Designing an antibody Fv against bacterial dihydrofolate reductase

Carboxylates are comfortable in water, and a binder that covers them has to replace the hydrogen bonds it takes away. That is the problem at this site on bacterial dihydrofolate reductase, where a mostly loop-built surface mixes acidic side chains with exposed backbone, a few basic groups and small nonpolar patches. All binding outcomes here are predictions drawn from modeled target–binder complexes, so neither structures nor affinities are measured.

Target sequence: MEIIIIAAIARNRIIGRDGKMPWHIPEELRLFKKTTMGHPLIMGRKTFESFPGPLPGRRHIVLSRNPDYMPRGGEYAASLAAALDLCEEGEKAFIIGGSQIFKQGLAVATGMILTLIHRDAEGDVTFPEFSEQEFIETGRKAYPDCSEPFTVITYRRNTARVET

Starting Fv: VH: QVQLKQSGPGLVQPSQSLSITCTVSGFSLTKYGVHWVRQSPGKGLEWLGVIYKGGKTYYNTPFTSRLSINKDNSKSQVFFKMNSLQSNDTAIYYCARRGDGGGWIFAYWGQGTLVTVSA VL: DILLTQSPVILSVSPGERVSFSCRASQSLDFVVHWYQQRTNGSPRLLIKYADELLDGIPSRFSGSGSGTDFTLSINSVESEDIADYYCQQTYPELPTFGAGTKLELK

Predicted structure:
Amino acid sequence: MEIIIIAAIARNRIIGRDGKMPWHIPEELRLFKKTTMGHPLIMGRKTFESFPGPLPGRRHIVLSRNPDYMPRGGEYAASLAAALDLCEEGEKAFIIGGSQIFKQGLAVATGMILTLIHRDAEGDVTFPEFSEQEFIETGRKAYPDCSEPFTVITYRRNTARVET
Amino acid sequence: QVQLKQSGPGLVQPSQSLSITCTVSGFSLTKYGVHWVRQSPGKGLEWLGVIYKGGKTYYNTPFTSRLSINKDNSKSQVFFKMNSLQSNDTAIYYCARRGDGGGWIFAYWGQGTLVTVSA
Amino acid sequence: DILLTQSPVILSVSPGERVSFSCRASQSLDFVVHWYQQRTNGSPRLLIKYADELLDGIPSRFSGSGSGTDFTLSINSVESEDIADYYCQQTYPELPTFGAGTKLELK
Repeated sequence: MEIIIIAAIARNRIIGRDGKMPWHIPEELRLFKKTTMGHPLIMGRKTFESFPGPLPGRRHIVLSRNPDYMPRGGEYAASLAAALDLCEEGEKAFIIGGSQIFKQGLAVATGMILTLIHRDAEGDVTFPEFSEQEFIETGRKAYPDCSEPFTVITYRRNTARVET
Repeated sequence: QVQLKQSGPGLVQPSQSLSITCTVSGFSLTKYGVHWVRQSPGKGLEWLGVIYKGGKTYYNTPFTSRLSINKDNSKSQVFFKMNSLQSNDTAIYYCARRGDGGGWIFAYWGQGTLVTVSA
Repeated sequence: DILLTQSPVILSVSPGERVSFSCRASQSLDFVVHWYQQRTNGSPRLLIKYADELLDGIPSRFSGSGSGTDFTLSINSVESEDIADYYCQQTYPELPTFGAGTKLELK
């Protein structure tokens, strides 16, 4: 099973402000939708509640420590391990945030798709640091002609010494 | 080749329980969940529930009080049980597995088990 | 609650004709609609996923189209083996639901 972190990050690593993304880039949202369609999305409660409604065609697996939490249009999981148990072989499990869920995801992710927005943003939530020894860049594509320019960078977990 | 084979037809009296065994081959129950769908003259195709690869279950709301799905990974078997059957539960019951690529879209189906609830 | 309305209930055609099956949703599904074929005494067979993606092994005479609330399955030249019931399915937002079906029969 592929476990993919997918996120949009500003140049200064900001991903959020007051529980919301501090930008609106329709072209990036369409690319996110294309990339994730048909696959389960794993997220924290705050990220799920930031959506105006469930995203079409994708299961929403929502992490909360509150066992009474009932995500409308989603599936509850108590932990990232439990959320991954709801995903199957032949699926890509996309980890879509927020910051705490990304941090946990870095330990298990098989790859990442990071969209770099070419400016600083104001905000209070950052994408966690990760090791270039653990994740190898496998591709890069610039989108200079959008509402805001951005670059999509793809990573694979370094498996050269996976058993070591 | 992915296959799902179901136990044979059932005649069930009102208020009794239905049990169906789905035996799978060509994939592992530790890697895929198994879904259940029924087809009745009155309501057509209805999704009933799923047992996930990890053993957790999720049931469609009308069935949560009377549906129980279990499995034995080593025997490649899924066990469907529904209690308190009534005449409108007469249907063909299917076990199914989703296809690759994501979503609850069923590429592989059992042959179906006709269940008749006598009057 | 997402309602899928299939029309017509029955399509009667001659071999070689083009036929189209309609599926209308009670709210926008974007492109998240799937199509199944069920022959007499058979199990459902997945034909098309996500409105227009033809599964491997399905004849190219089948195609799908649509988005939003209106979806179409088409057979560009009906063959006798295509006589079956056809169902649309949605998987948005969380629980799958199915249309009531359209029966394809020979004139």

Numbering runs sequentially along each chain rather than following an antibody scheme. Binder residues are marked VH or VL, and unmarked residues belong to the target. At the outset, VH faces the acidic stretch from Asp85 to Glu91 and reaches Glu75 and Arg59, while VL covers Lys33, Met37 and the loop around Pro56. Each step is compared with the current lead, initially this Fv.

Step 1 combines VH Arg98→Asn and VH Trp104→Ala in CDR-H3, and is expected to reduce affinity sharply. VH Arg98 normally forms salt bridges with Glu88 and Glu91, and VH Trp104 lies against Arg59. The variant has no reliable modeled pose. Losing both a complementary charge and a broad ring is a plausible cause, though their effects cannot be separated.

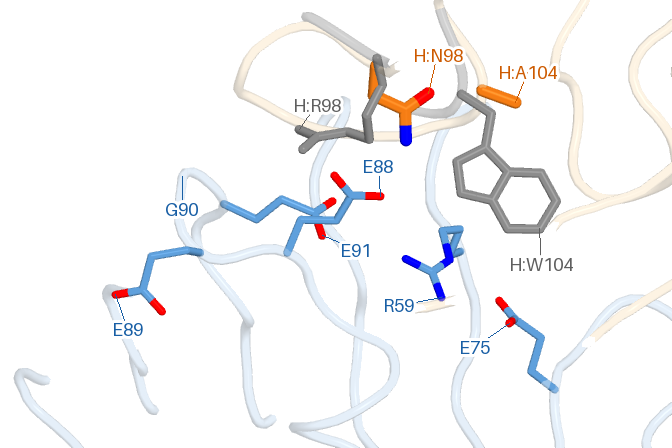
VH Arg98→Asn and VH Trp104→Ala near Arg59, Glu88 and Glu91, with old side chains gray, new ones orange and target residues blue. Here and below, any dashes link polar atoms that lie close in one sampled model; the text follows the consensus of the predictions, so the two can differ.

Step 2, VH Gly54→Asp in CDR-H2, is expected to leave affinity about the same. The glycine only grazes Asp85, and the aspartate finds no lasting partner. The pose shifts: VH Tyr52 loses Glu75 and Leu86, while VH Lys53 gains a hydrogen bond to the Asp85 backbone and VL picks up contacts with Lys33 and Lys34. These changes may offset each other, and the starting Fv remains the current lead.

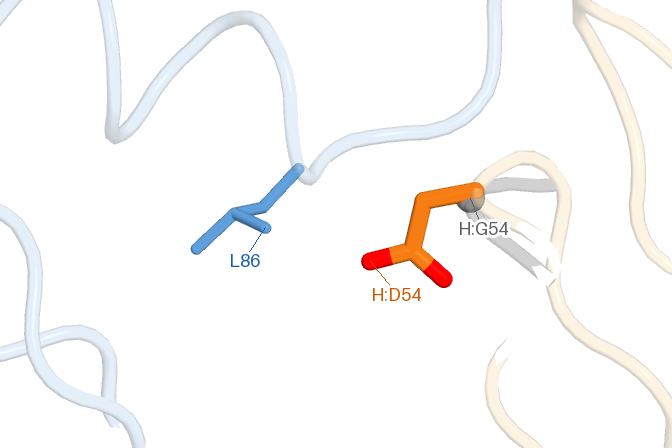
VH Gly54→Asp near Leu86, with the old binder superimposed on the new pose.

Step 3 pairs VH Tyr52→Trp with VH Trp104→Arg, and a large reduction in affinity is expected. In the current lead, VH Tyr52 in CDR-H2 hydrogen-bonds to Glu75 and rests on Leu86. Tryptophan is bulkier and lacks the hydroxyl, while VH Arg104 would bring a positive charge toward Arg59. With no dependable pose, both explanations are tentative.

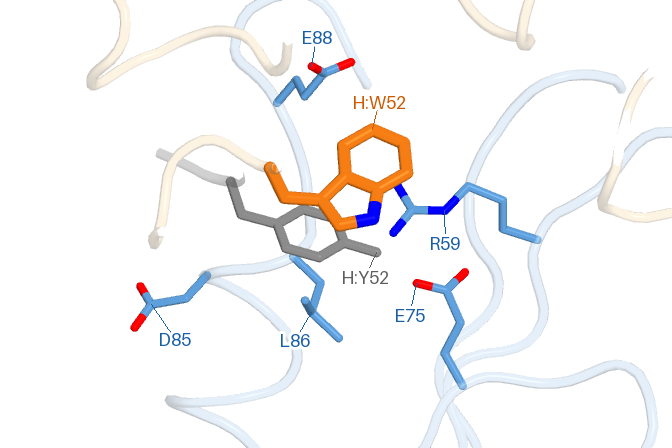
VH Tyr52→Trp with Arg59, Glu75 and Leu86.

In step 4, VH Tyr52→Lys together with VH Arg98→His is expected to reduce affinity. The lysine gives up the tyrosine's contacts and sits near the like-charged Arg59. The histidine hydrogen-bonds to Glu88 and touches Gly90, but being shorter and mostly neutral, it replaces neither salt bridge. CDR-H3 also loses contacts with Gly38 and Arg59.

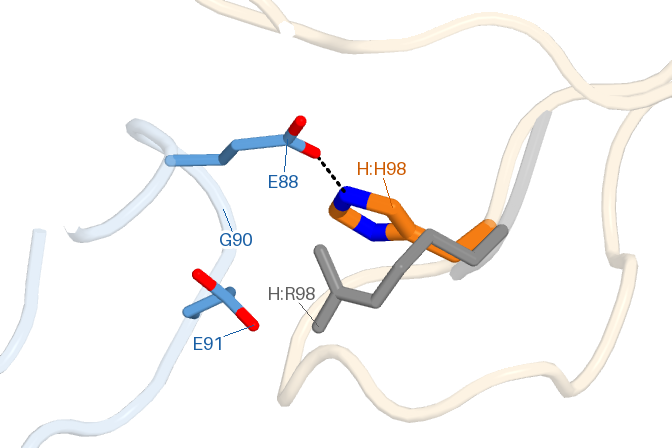
VH Arg98→His beside Glu88, Gly90 and Glu91, with the old binder overlaid on the new pose.

Step 5 makes VH Gly103→Asp in CDR-H3, with little change in affinity expected. A backbone hydrogen bond to Gly38 gives way to packing on Gly57. VH Trp104 leaves Arg59 and VH Arg98 ends up close to that positive charge, but VL adds contacts with Pro54 and Pro56. This looks like an even trade, and it is not kept.

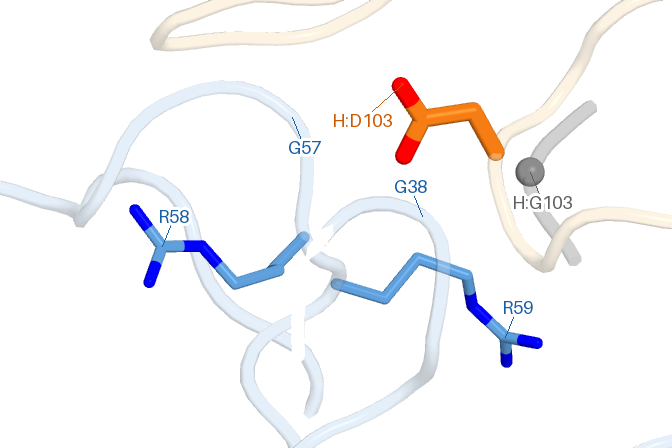
VH Gly103→Asp with Gly38, Gly57 and Arg59.

Step 6 brings VH Tyr32→Arg in CDR-H1 and VL Tyr50→Phe in CDR-L2, which together are expected to enhance affinity. The arginine keeps the tyrosine's packing on Glu88 and Glu89, adding a salt bridge to the first and a hydrogen bond to the backbone of the second. VL Phe50 settles onto Met37, which the tyrosine only brushed, and VH Lys53 now touches Glu88. Both substitutions suit their surroundings, a cation among acids and a nonpolar ring on methionine, so neither gets sole credit. Both enter the current lead.

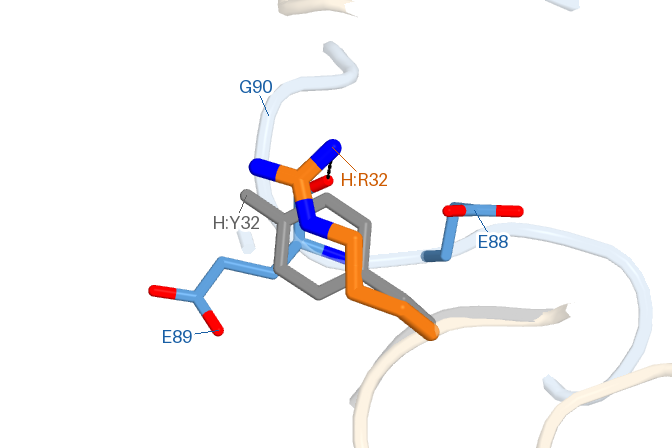
VH Tyr32→Arg beside Glu88, Glu89 and Gly90.

Step 7, VH Lys31→Asn in CDR-H1, is expected to reduce affinity. The asparagine still touches Glu89 and hydrogen-bonds to it, but the backbone-to-backbone bond made by the lysine is gone. VH Lys53 also loses packing on Cys87 and Glu88. A neutral amide probably suits this acidic loop less well than a positive charge, even one that forms no salt bridge.

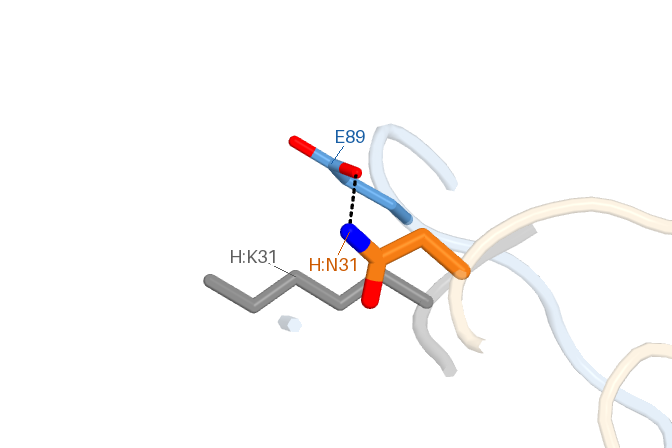
VH Lys31→Asn next to Glu89.

For step 8, VH Tyr52→Lys is combined with VH Gly102→Ser, and affinity is expected to be much reduced. The tyrosine's hold on Glu75 and Leu86 is again removed. VH Gly102 in CDR-H3 bonds backbone to backbone with Gly38 in the current lead, and a side chain might disturb that close approach. No convincing pose emerges to test the idea.

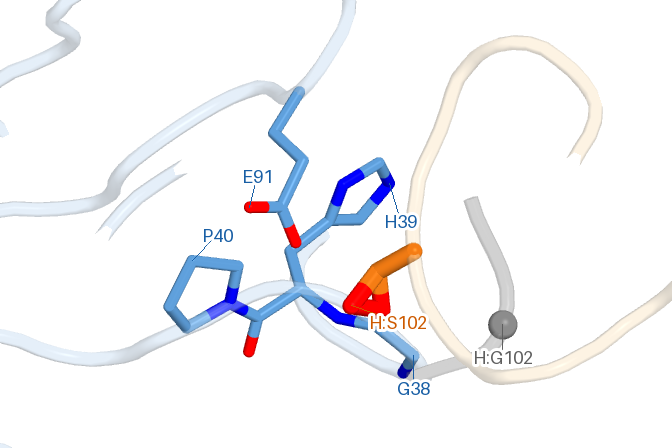
VH Gly102→Ser near Gly38, His39 and Pro40.

Step 9 tries VH Lys31→Phe with VL Thr91→Asn in CDR-L3, and the pair is expected to reduce affinity. The phenylalanine packs on Glu89 without the charge or the backbone bond, echoing step 7. VL Asn91 makes no stable contact where threonine skimmed Gly57, and the bond from VH Gly102 to Gly38 also disappears.

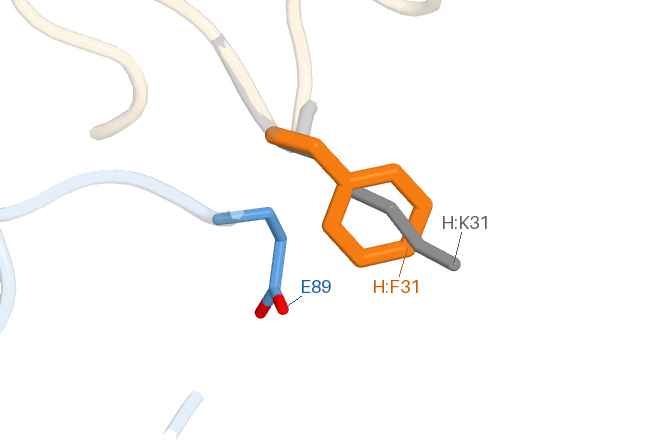
VH Lys31→Phe next to Glu89.

With VH Lys53→Tyr in step 10, a steep reduction in affinity is expected. This CDR-H2 lysine lies along Asp85, Cys87 and Glu88 and donates a hydrogen bond to the Cys87 backbone. The variant yields no trustworthy pose. Since only one residue changes, the position clearly matters to the prediction, presumably because a flexible cation fits this acidic stretch better than a rigid ring.

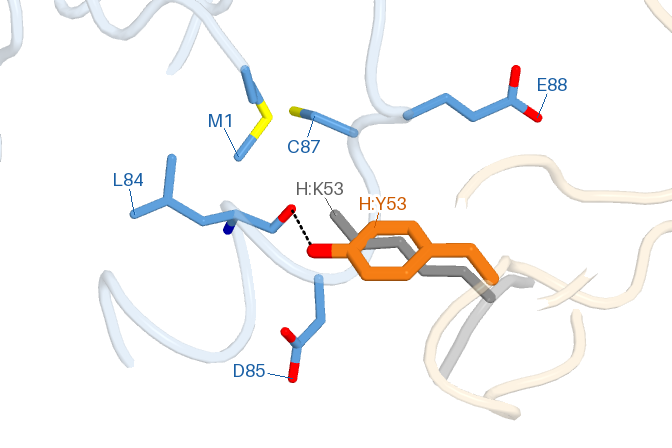
VH Lys53→Tyr with Asp85, Cys87 and Glu88.

Step 11 joins VH Lys56→Tyr in CDR-H2 to VL Tyr92→Val in CDR-L3, and is expected to reduce affinity greatly. The lysine only lightly touches Tyr76 and Leu86, whereas VL Tyr92 rests on Pro56. Aromatic rings pair well with proline, and valine may be too short to substitute, but the model settles on no firm pose and either change could be responsible.

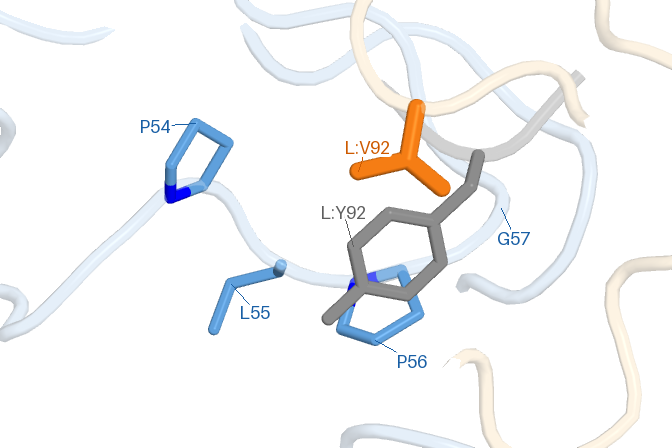
VL Tyr92→Val beside the loop from Pro54 to Gly57.

Step 12 consists of VH Gly33→Ser in CDR-H1 and VL Phe50→Leu, and affinity is expected to be essentially unchanged. The serine makes backbone and side-chain hydrogen bonds to Glu88, which the glycine hardly touches in the current lead. Meanwhile the leucine loses most of the packing on Met37, and VH Lys53 lets go of Glu88. Gains and losses may cancel, and neither substitution is retained.

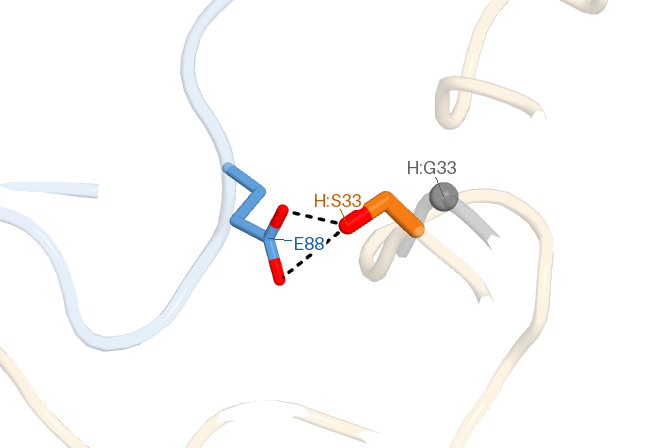
VH Gly33→Ser next to Glu88.

Step 13, VH Tyr58→Arg in CDR-H2, is expected to enhance affinity substantially. The tyrosine has no consistent target contact, while the arginine packs against Glu75 and forms a salt bridge with it. Pairing this carboxylate, away from the main acidic cluster, apparently outweighs the loss of the salt bridge between VH Arg32 and Glu88. This variant becomes the current lead.

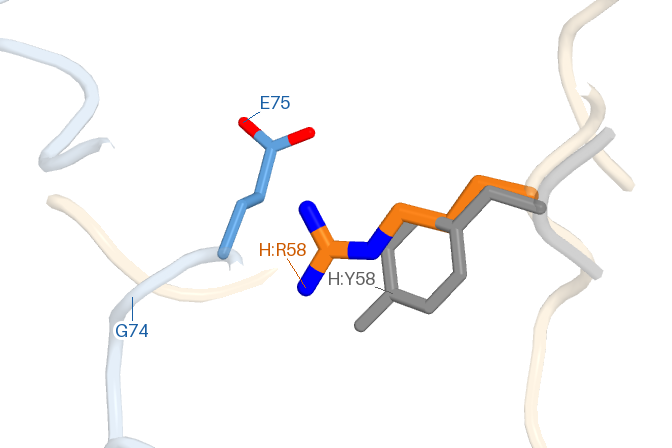
VH Tyr58→Arg beside Gly74 and Glu75.

In step 14, VH Tyr52→Ser is expected to reduce affinity by a wide margin. Serine keeps a hydroxyl but only grazes Asp85, reaching neither Glu75 nor Leu86, and VH Arg58 loses its packing on Glu75 too. This isolates a position previously changed only in pairs. Tyrosine's combination of ring, reach and hydroxyl seems to be what counts, since tryptophan, lysine and serine each lack part of it.

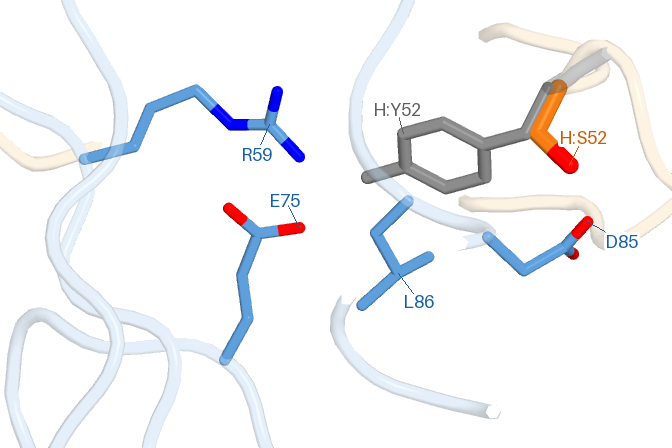
VH Tyr52→Ser with Glu75, Asp85 and Leu86.

Step 15 couples VH Lys56→Ile with VL Phe31→Trp in CDR-L1, and a reduction in affinity is expected. The isoleucine adds Ala82 to the lysine's contact with Leu86, and the tryptophan adds Pro56 to the phenylalanine's contacts with Lys33 and Met37. However, VH Arg32, VH Lys53 and VH Asp100 lose packing along Glu88 to Gly90, and VH Arg98 sits near Arg59. Extra nonpolar contact may come at the expense of the fit on the acidic loop.

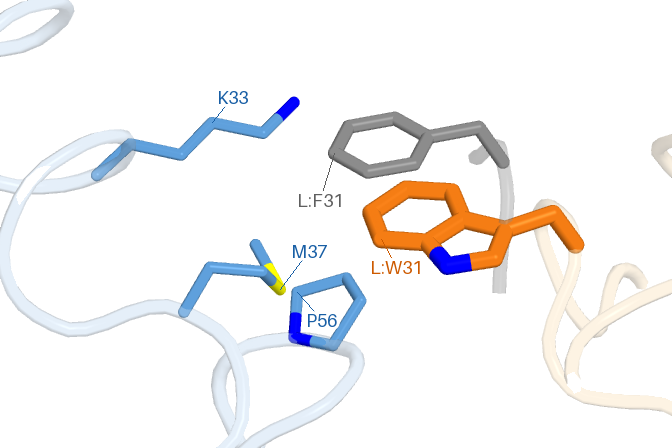
VL Phe31→Trp with Lys33, Met37 and Pro56.

Step 16 makes VL Phe31→Leu and VL Pro93→Asn in CDR-L3, which are expected to enhance affinity. Neither new residue holds a steady contact, although the phenylalanine touched Lys33 and Met37 and the proline touched Pro54, Leu55 and His60. Some packing is lost elsewhere too, but VL Tyr92 gains a backbone-to-backbone hydrogen bond with Gly57, and VH Tyr52 gains a hydrogen bond to Arg59. The loops may be freer to settle, though the contacts do not fully explain the result. Both substitutions are kept.

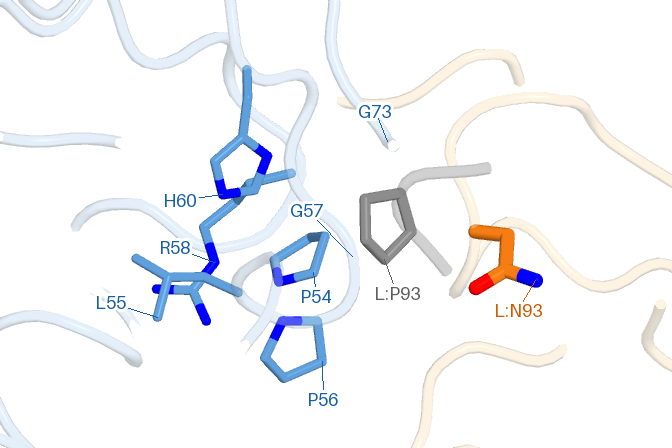
VL Pro93→Asn near Pro54, Leu55, Gly57 and His60.

The best design overall carries VH Tyr32→Arg, VH Tyr58→Arg, VL Phe31→Leu, VL Tyr50→Phe and VL Pro93→Asn. Its interface is modeled with confidence, with VH Arg32 now salt-bridged to Glu89, and its predicted affinity is far above that of the starting Fv.

Final Fv: VH: QVQLKQSGPGLVQPSQSLSITCTVSGFSLTKRGVHWVRQSPGKGLEWLGVIYKGGKTRYNTPFTSRLSINKDNSKSQVFFKMNSLQSNDTAIYYCARRGDGGGWIFAYWGQGTLVTVSA VL: DILLTQSPVILSVSPGERVSFSCRASQSLDLVVHWYQQRTNGSPRLLIKFADELLDGIPSRFSGSGSGTDFTLSINSVESEDIADYYCQQTYNELPTFGAGTKLELK

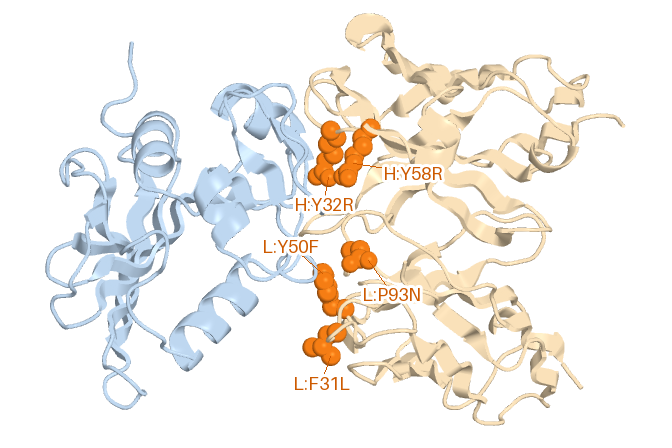
The whole final complex, with the target pale blue, the binder pale orange and side chains that differ from the start as orange spheres.

For this target, the predictions favor long, positively charged side chains facing the acids: VH Arg58 at Glu75, VH Arg98 at Glu88 and Glu91, VH Lys31 and VH Arg32 at Glu89, and VH Lys53 along Asp85 to Cys87. They favor VH Tyr52 spanning Glu75 and Leu86. Single substitutions support VH positions 31, 52, 53 and 58 directly, while the rest depend on paired changes.

On the neighboring surface, the favored design places VL Phe50 on Met37 and VL Tyr92 on Pro56, with backbone hydrogen bonds to Gly38, Gly57 and Gly90. The predictions argue against neutralizing the cations on the acidic loop, replacing VH Tyr52, and probably against crowding positive charge toward Arg59. Nor do they reward bulk for its own sake, since the variant with tryptophan at VL position 31 fares worse despite touching more of the target there.